The target is a bacterial type II toxin-antitoxin system toxin of the RelE/ParE family.

Target sequence: MRRPTEWTNEFYLEDDGTSPVEEFLGSLDLKTRARFCWSMEQLRLRNVQAQEPLVRHLEGELWELREESRTNIYRIIYFFFTGRRIVFLHGFQKKPKRRRARSLKLPDDGI

Starting minibinder sequence: MKKYLKKFLSSLPKDGSYEEYDEKKKAWIRYDKNGNKVSKYRTATQLEKLAFKGASPEEKEELKKILKQ

Predicted starting complex, target first:
């Protein structure tokens, strides 16, 4: 008898049986893939209580799991489905943000 | 981003389908109304294997440190 109290991580499958997120993970270098696998387990344990910097809310029901490797920025899009399931939908590499020229906004001294 | 969620939701069988949690596999299995398995997702039960795929023995030892955190 299994209680539905534990969350599970679920890979969404296309009609041909492939998972976009599994394929994305397989395309990553070994360290980044391992970091994502660790992050997915942390998300499972924390479930809806997971917060930055591990995850970030996007819009509606959509969330992103966040990882980085040097200058490379990676994201996996997921949502919370019924039956305590976390469904991973899509993974991608973001373009690194270029260092923006900062208008120096110094805090006032002695504040 | 909504398009991925919509794609997933539209792929679910709408009538007569059901899901069961398989305690032995620790995984959800979906069935159509005729009792045939339909695969719309796969429970990630072996993330460690995924993490180690293609790693040399030396690389596996380094990766274990990451996964033990």
């Amino acid at each position: 008898m299994r209680r539905p109290t534990e969350w599970t991580n679920e890979f969404y499958l296309e009609d041909d049986g492939t998972s976009p997120v599994e394929e994305f993970l397989g395309s990553l270098d070994l360290k980044t893939r391992a970091r994502f696998c660790w992050s997915m387990e942390q998300l499972r344990l924390r479930n809806v209580q997971a917060q930055e910097p591990l995850v970030r809310h996007l819009e509606g029901e959509l969330w992103e799991l966040r990882e980085e490797s040097r200058t490379n920025i990676y994201r996996i899009i997921y949502f919370f489905f019924t039956g305590r399931r976390i469904v991973f939908l899509h993974g991608f590499q973001k373009k690194p943000k270029r260092r923006r020229a900062r208008s120096l906004k110094l805090p006032d001294d002695g504040i | 981003m909504k398009k991925y969620l919509k794609k997933f939701l539209s792929s679910l069988p709408k009538d007569g389908s059901y899901e069961e949690y398989d305690e032995k596999k620790k995984a959800w299995i979906r069935y159509d109304k005729n009792g045939n398995k339909v695969s719309k997702y796969r429970t990630a039960t072996q993330l460690e294997k995924l993490a180690f795929k293609g790693a040399s023995p030396e690389e596996k030892e380094e990766l274990k440190k990451i996964l033990k955190q």

All structures and binding changes described here are computed predictions, not experimental observations.

## Round 1: T43P

As for T43P, the binder is predicted to end up binding far worse. In the starting design, T43 of the binder's third strand rests against target T8 and E10 and hydrogen-bonds to E10, partly through the backbone. The variant finds no reliable placement. Proline has neither a hydroxyl nor a backbone NH, which probably matters in a pose that uses these bonds.

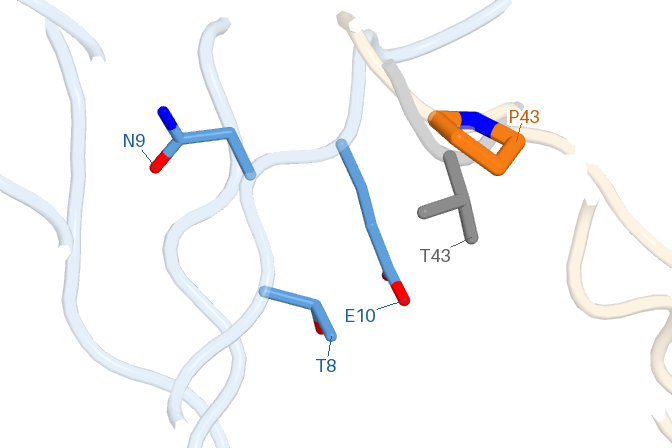
T43P is shown near target T8, N9 and E10, with the old side chain gray, the new one orange and target residues blue. These views use one predicted model apiece and draw its polar contacts as dashes; the text follows the consensus of the predictions, so the two can differ.

## Round 2: F8I and Y21E

With the incumbent as the baseline, F8I with Y21E raises predicted affinity. In the binder's first helix, F8 lies against target Y12, F79, F81, V87 and L89. The pose shifts, and the smaller I8 meets L62, I77, L89 and H90 instead. Binder L9 gains target L62, and binder L12 and P13 reach F79, while M1 and K2 lose contacts.

In the first strand, Y21 only grazes target R2 and T8, and E21 has no lasting partner. The helix may sit better on this largely hydrophobic surface, but neither change can be credited alone. Both are carried forward.

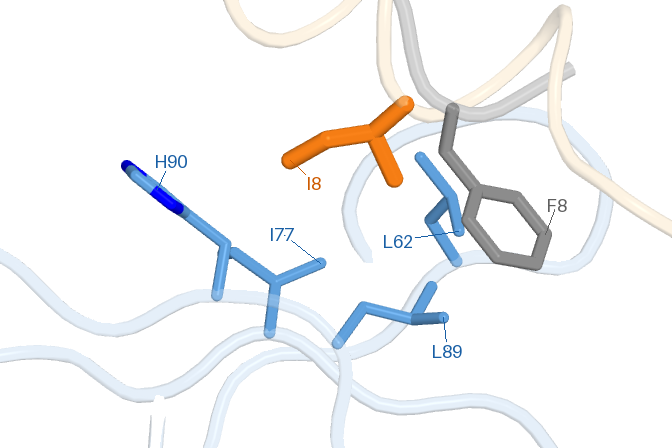
F8I is shown with target L62, I77, L89 and H90, the old binder laid onto the new pose.

## Round 3: E19A and L50F

The E19A and L50F variant, built from the incumbent, is predicted to be much the weaker binder. Binder E19, in the first strand, forms a salt bridge with target R85 that alanine cannot make. L50, in the second helix, nestles against target L25, R33 and C37, where a rigid ring may fit poorly. Either could explain why no dependable pose emerges.

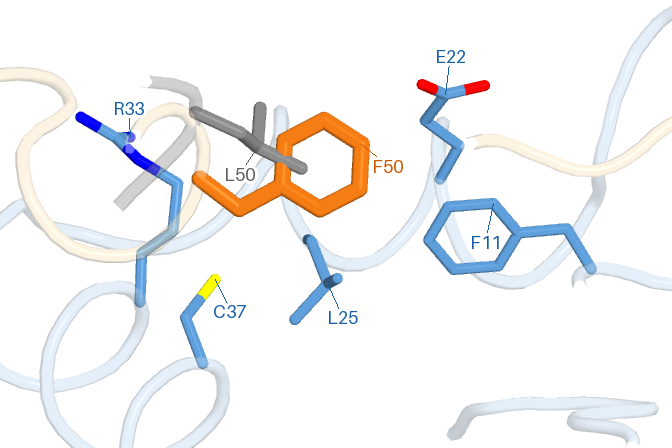
L50F is shown near target L25, R33 and C37, the variant laid onto the earlier design's pose.

## Round 4: R42K and L50H

In predicted binding, R42K with L50H makes the binder far inferior to the incumbent. Binder R42, in the third strand, pairs its backbone with target F11, touches L13 and forms a salt bridge with E22. Lysine keeps the charge but lacks arginine's broad hydrogen-bonding tip, while histidine brings a polar ring to the leucine's largely nonpolar site. The variant's placement is uncertain, and the two effects cannot be separated.

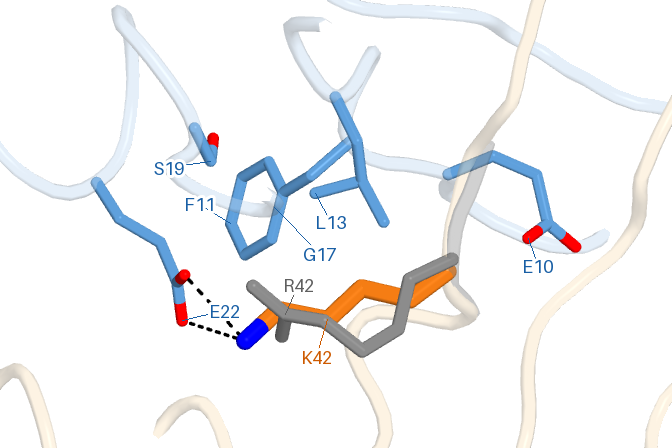
R42K is shown near target F11, L13 and E22.

## Round 5: M1K and S39E

Regarding the target, the M1K and S39E variant is predicted to be a much worse binder than the incumbent. The binder's terminal M1 only brushes target E59, and S39, in the third strand, hardly reaches target Y12. Both changes add charge at the margins of the interface, but such faint contacts do not explain the loss of a credible pose.

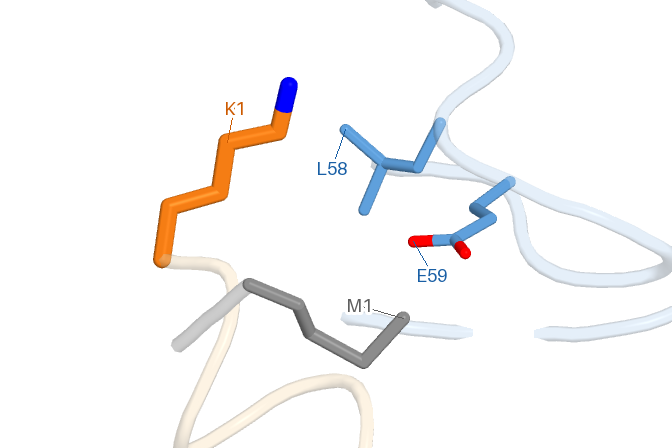
M1K is shown near target L58 and E59, the variant laid onto the earlier design's pose.

## Round 6: L9M and K40E

As for L9M with K40E, the modelled binder ends up binding worse. In the first helix, M9 touches target L62 just as L9 does. In the third strand, E40 retains the backbone pairing and packing that K40 has with target L13.

The contacts therefore offer no explanation. A negative charge near target E14 and D15 may be unfavorable, or the more flexible methionine may cost more to hold in place.

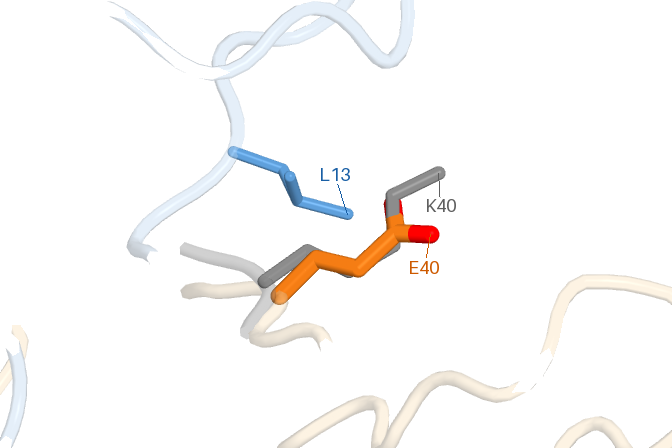
K40E is shown beside target L13.

## Round 7: R42Q and L50F

Against the incumbent, R42Q with L50F sharply lowers predicted affinity. Glutamine at binder position 42 cannot form the salt bridge with target E22, and phenylalanine again replaces the leucine facing target L25 and C37. No trustworthy pose results. L50F is shared with round 3, which makes it a suspect, although it is not tested alone.

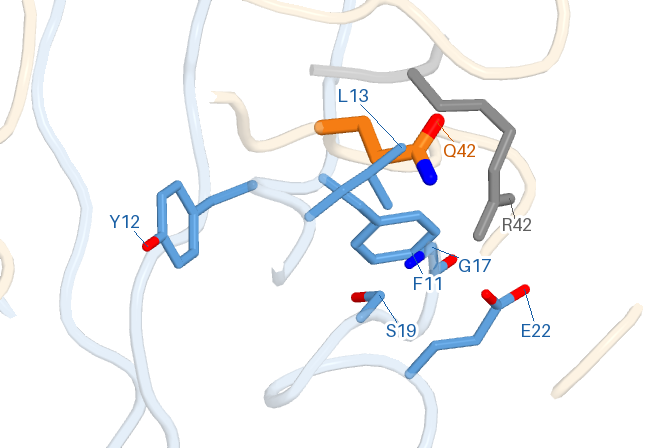
R42Q is shown near target F11, L13 and E22, the variant laid onto the earlier design's pose.

## Round 8: A44N and F52M

Built from the incumbent, the A44N and F52M variant is expected to be the weaker binder. Binder A44, just past the third strand, pairs its backbone with target N9 and fits against N9 and F11. N44 keeps only the F11 contact. In the second helix, F52 leans on target A34, whereas M52 merely skims R33.

Elsewhere, binder R42, L50 and A51 gain contacts while I8, L63 and L67 lose some. The lost backbone pairing and weaker packing plausibly outweigh the gains.

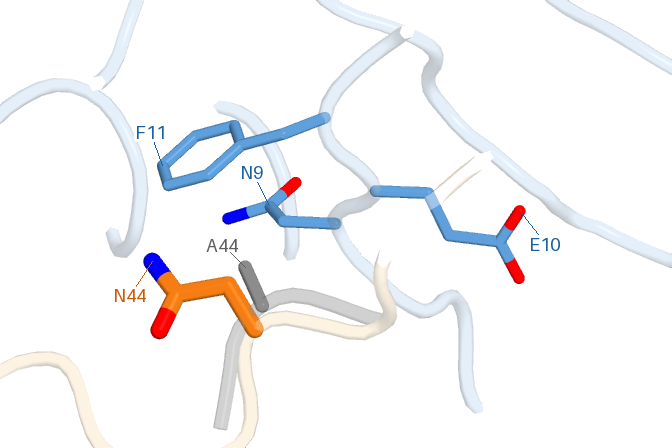
A44N is shown with target N9, E10 and F11.

## Round 9: E62Q and L67I

In terms of predicted binding, E62Q with L67I makes the binder superior to the incumbent. Both lie in the binder's third helix. Position 62 has no persistent target contact before or after, and I67 meets the same target A34, R35 and W38 as L67.

Isoleucine's branching may fit this helical surface better, or removing a charge may help indirectly, but the contacts do not settle it. Both changes join the incumbent.

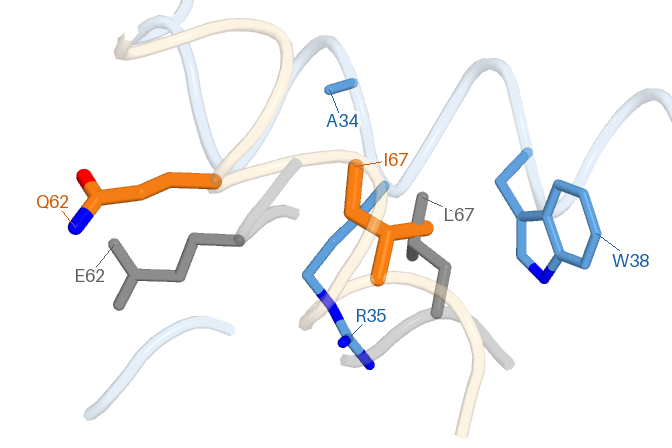
L67I and E62Q are shown with target A34, R35 and W38.

## Round 10: T43P

Regarding the target, the T43P variant is predicted to be about as good a binder as the incumbent, which stays in place. Binder T43 now only grazes target N9 and E10, and proline does the same. The hydrogen bonds at stake in round 1 are already gone, which probably explains the different result. The cost of a change can depend on the design that receives it.

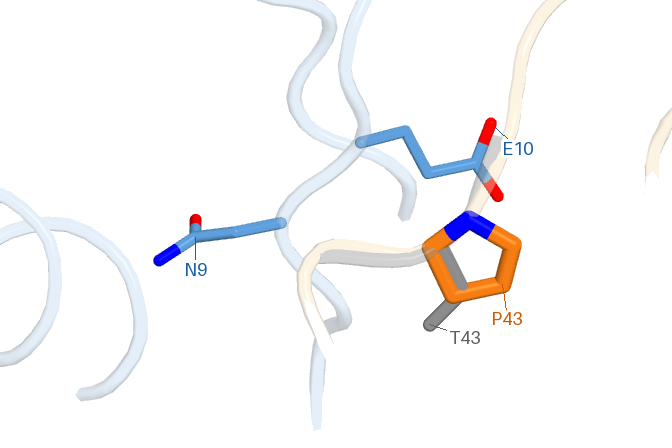
T43P is shown beside target N9 and E10.

## Round 11: K40I and L50K

As for K40I with L50K, the binder is expected to end up binding far worse. Isoleucine, branched close to the backbone, replaces the binder lysine that pairs with target L13. Lysine at position 50 brings a charge to target L25 and C37, close to the positive R33. That mismatch seems a likely problem, but the variant lacks a reliable pose and K40I may contribute.

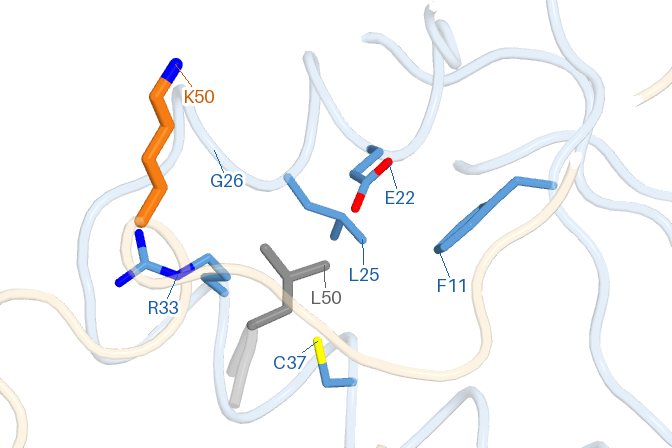
L50K is shown near target L25, R33 and C37, the variant laid onto the earlier design's pose.

## Round 12: M1Y and I67L

With the incumbent as the baseline, M1Y with I67L greatly lowers computed affinity. Binder M1 rests on target E59, whereas Y1 goes to F92. L67 keeps target A34 and W38 and adds a backbone hydrogen bond to W38, but loses R35. Binder Y41 and L63 gain contacts with target E10 and A34, respectively.

The displaced terminus or the lost R35 contact may matter, though neither clearly explains so large a drop.

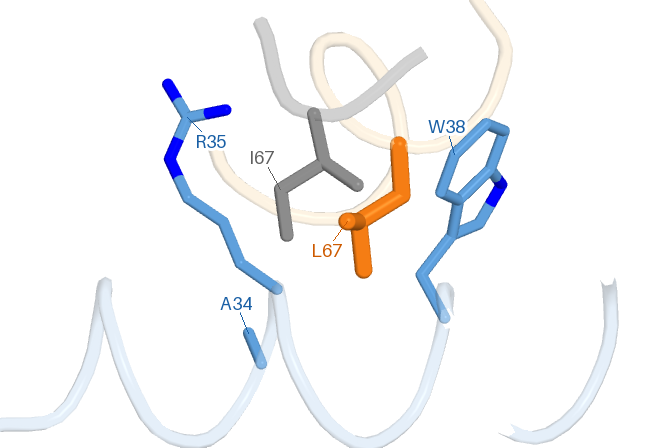
I67L is shown with target A34, R35 and W38.

## Round 13: E21Y

The E21Y variant, built from the incumbent, is predicted to be by far the weaker binder. Binder E21 makes no sustained target contact, yet restoring tyrosine leaves the complex without a convincing pose. Any effect is probably indirect, perhaps through the binder's fold or overall charge. This isolated reversal suggests that Y21E contributes to the gain in round 2.

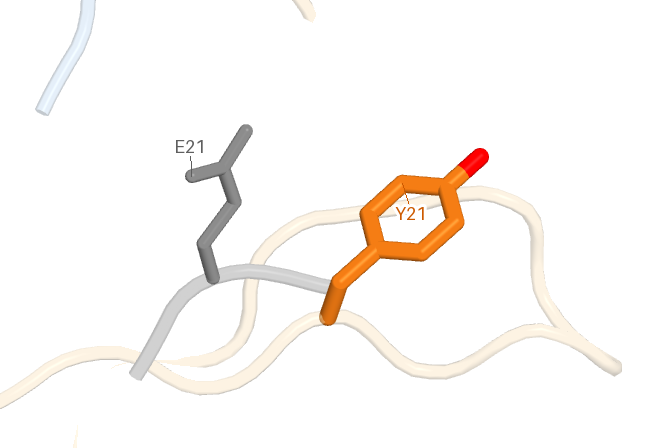
E21Y is shown with no target residue close enough to be drawn.

## Round 14: M1Q and T43V

In modelled binding, M1Q with T43V makes the binder far inferior to the incumbent. Binder Q1 leaves target E59 and scarcely touches F92, while V43 packs against target E10, which T43 only brushes.

The first helix also trades contacts. Binder Y4, L5 and K6 gain target E14, H90 and E59, respectively, while Y4 loses F92, I8 loses H90 and L12 loses L62. New polar contacts may be poor compensation for that packing, though either change could be responsible.

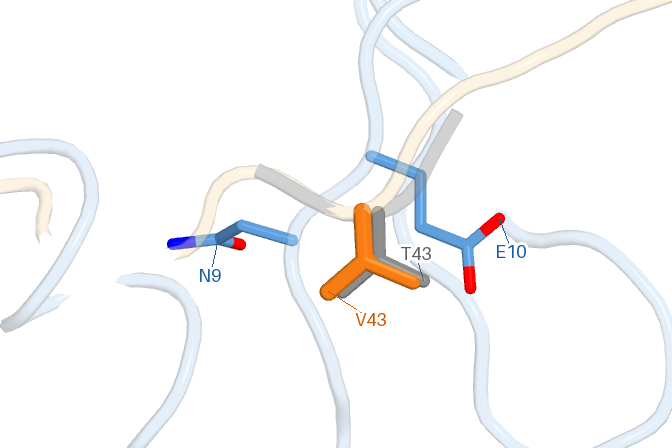
T43V is shown beside target N9 and E10.

## Round 15: D15P

Regarding the target, the D15P variant is computed to bind about as well as the incumbent, and it is not kept. Neither residue at this binder loop position holds a target contact, and the loop apparently accommodates proline. Binder I8 gains target I77 and S11 gains Y12, while Y4 loses H90, with little net effect.

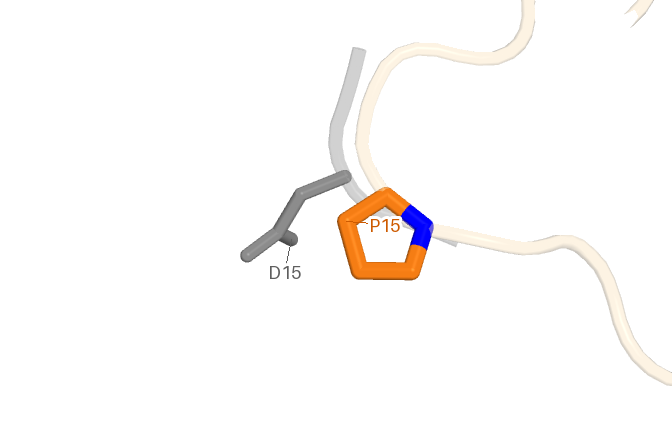
D15P is shown with no target residue near enough to be drawn.

## Round 16: Y4H and L50Y

As for Y4H with L50Y, the binder is predicted to end up binding much worse. In the first helix, binder Y4 lies against target H90 and F92, and histidine offers a smaller, more polar ring. Tyrosine at position 50 may crowd the site at target L25 and C37. The variant cannot be placed with confidence, and the loss could come from either change.

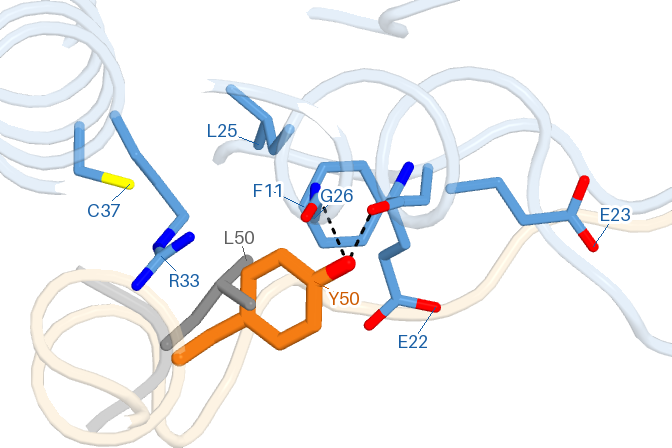
L50Y is shown near target L25, R33 and C37, the variant laid onto the earlier design's pose.

## Round 17: K40I and A44L

Relative to the incumbent, K40I with A44L steeply lowers expected affinity. These binder residues flank the stretch that pairs with the target's backbone, K40 bonding to L13 and A44 to N9. Branching at 40 or extra bulk at 44 could disturb that pairing, which would fit the absence of a dependable pose.

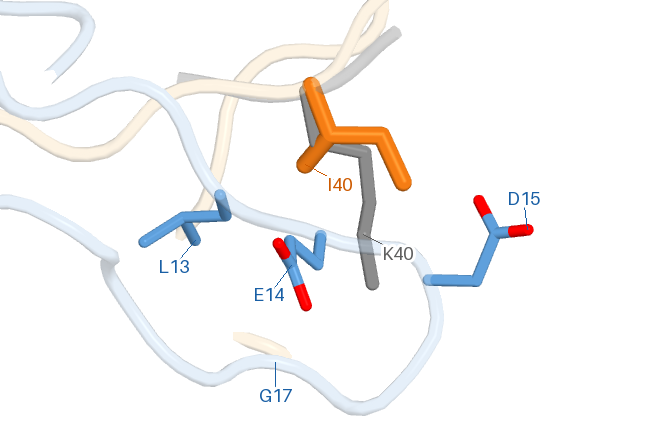
K40I is shown near target L13, E14 and D15.

## Round 18: I8L

The I8L variant is built from the incumbent and is predicted to be the stronger binder. Binder L8 keeps isoleucine's contacts with target L62, L89 and H90 and adds I77, while binder Y41 gains target E10. Leucine branches farther from the backbone and favors helices, so it probably fits this patch more comfortably. Shape likely counts for more than the I77 contact alone, which also appears in round 15 without benefit. The change is kept.

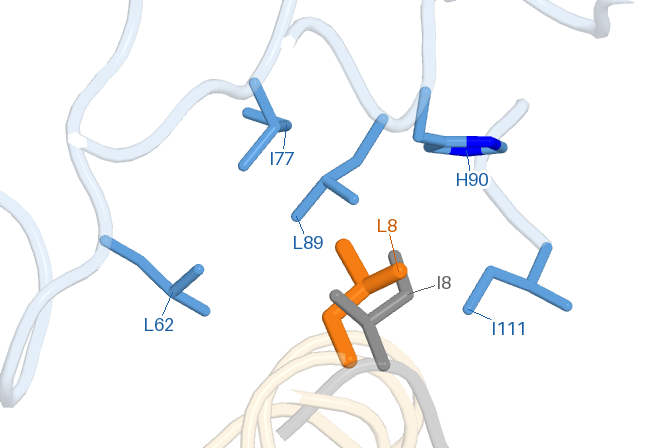
I8L is shown with target L62, I77, L89, H90 and I111.

## The resulting design

The best design carries F8L, Y21E, E62Q and L67I. It is predicted to bind far better than the start, with a confidently modelled interface.

Final sequence: MKKYLKKLLSSLPKDGSYEEEDEKKKAWIRYDKNGNKVSKYRTATQLEKLAFKGASPEEKEQLKKIIKQ

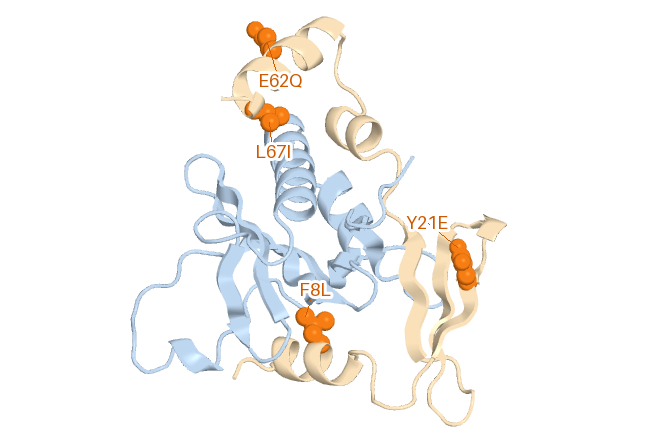
The final complex shows the target in pale blue and the binder in pale orange, with side chains that differ from the start as orange spheres.

The predictions favor hydrophobic packing from the binder's first helix and the following loop. Leucine is preferred at position 8, against target L62, I77, L89 and H90. It is supported by aromatic Y4 on target H90 and F92, and by L9, L12 and P13 across target L62, F79 and F81.

Along the target's edge strand, they favor backbone pairing from binder K40, R42 and a small A44 to target L13, F11 and N9, with aromatic Y41 packed alongside. Binder R42 and E19 supply charges complementary to target E22 and R85. On the target's helical face, the favored side chains are nonpolar: binder L50 against L25 and C37, F52 against A34, and I67 against A34, R35 and W38.

The predictions argue against rings or charge at binder position 50, larger residues at 44, and replacing M1, K40 or R42, although all of these are tested only in pairs. Proline is tolerated at 15, and at 43 only once that residue's hydrogen bonds are gone. At position 21 they strongly favor glutamate over tyrosine, even though it makes no lasting contact with the target.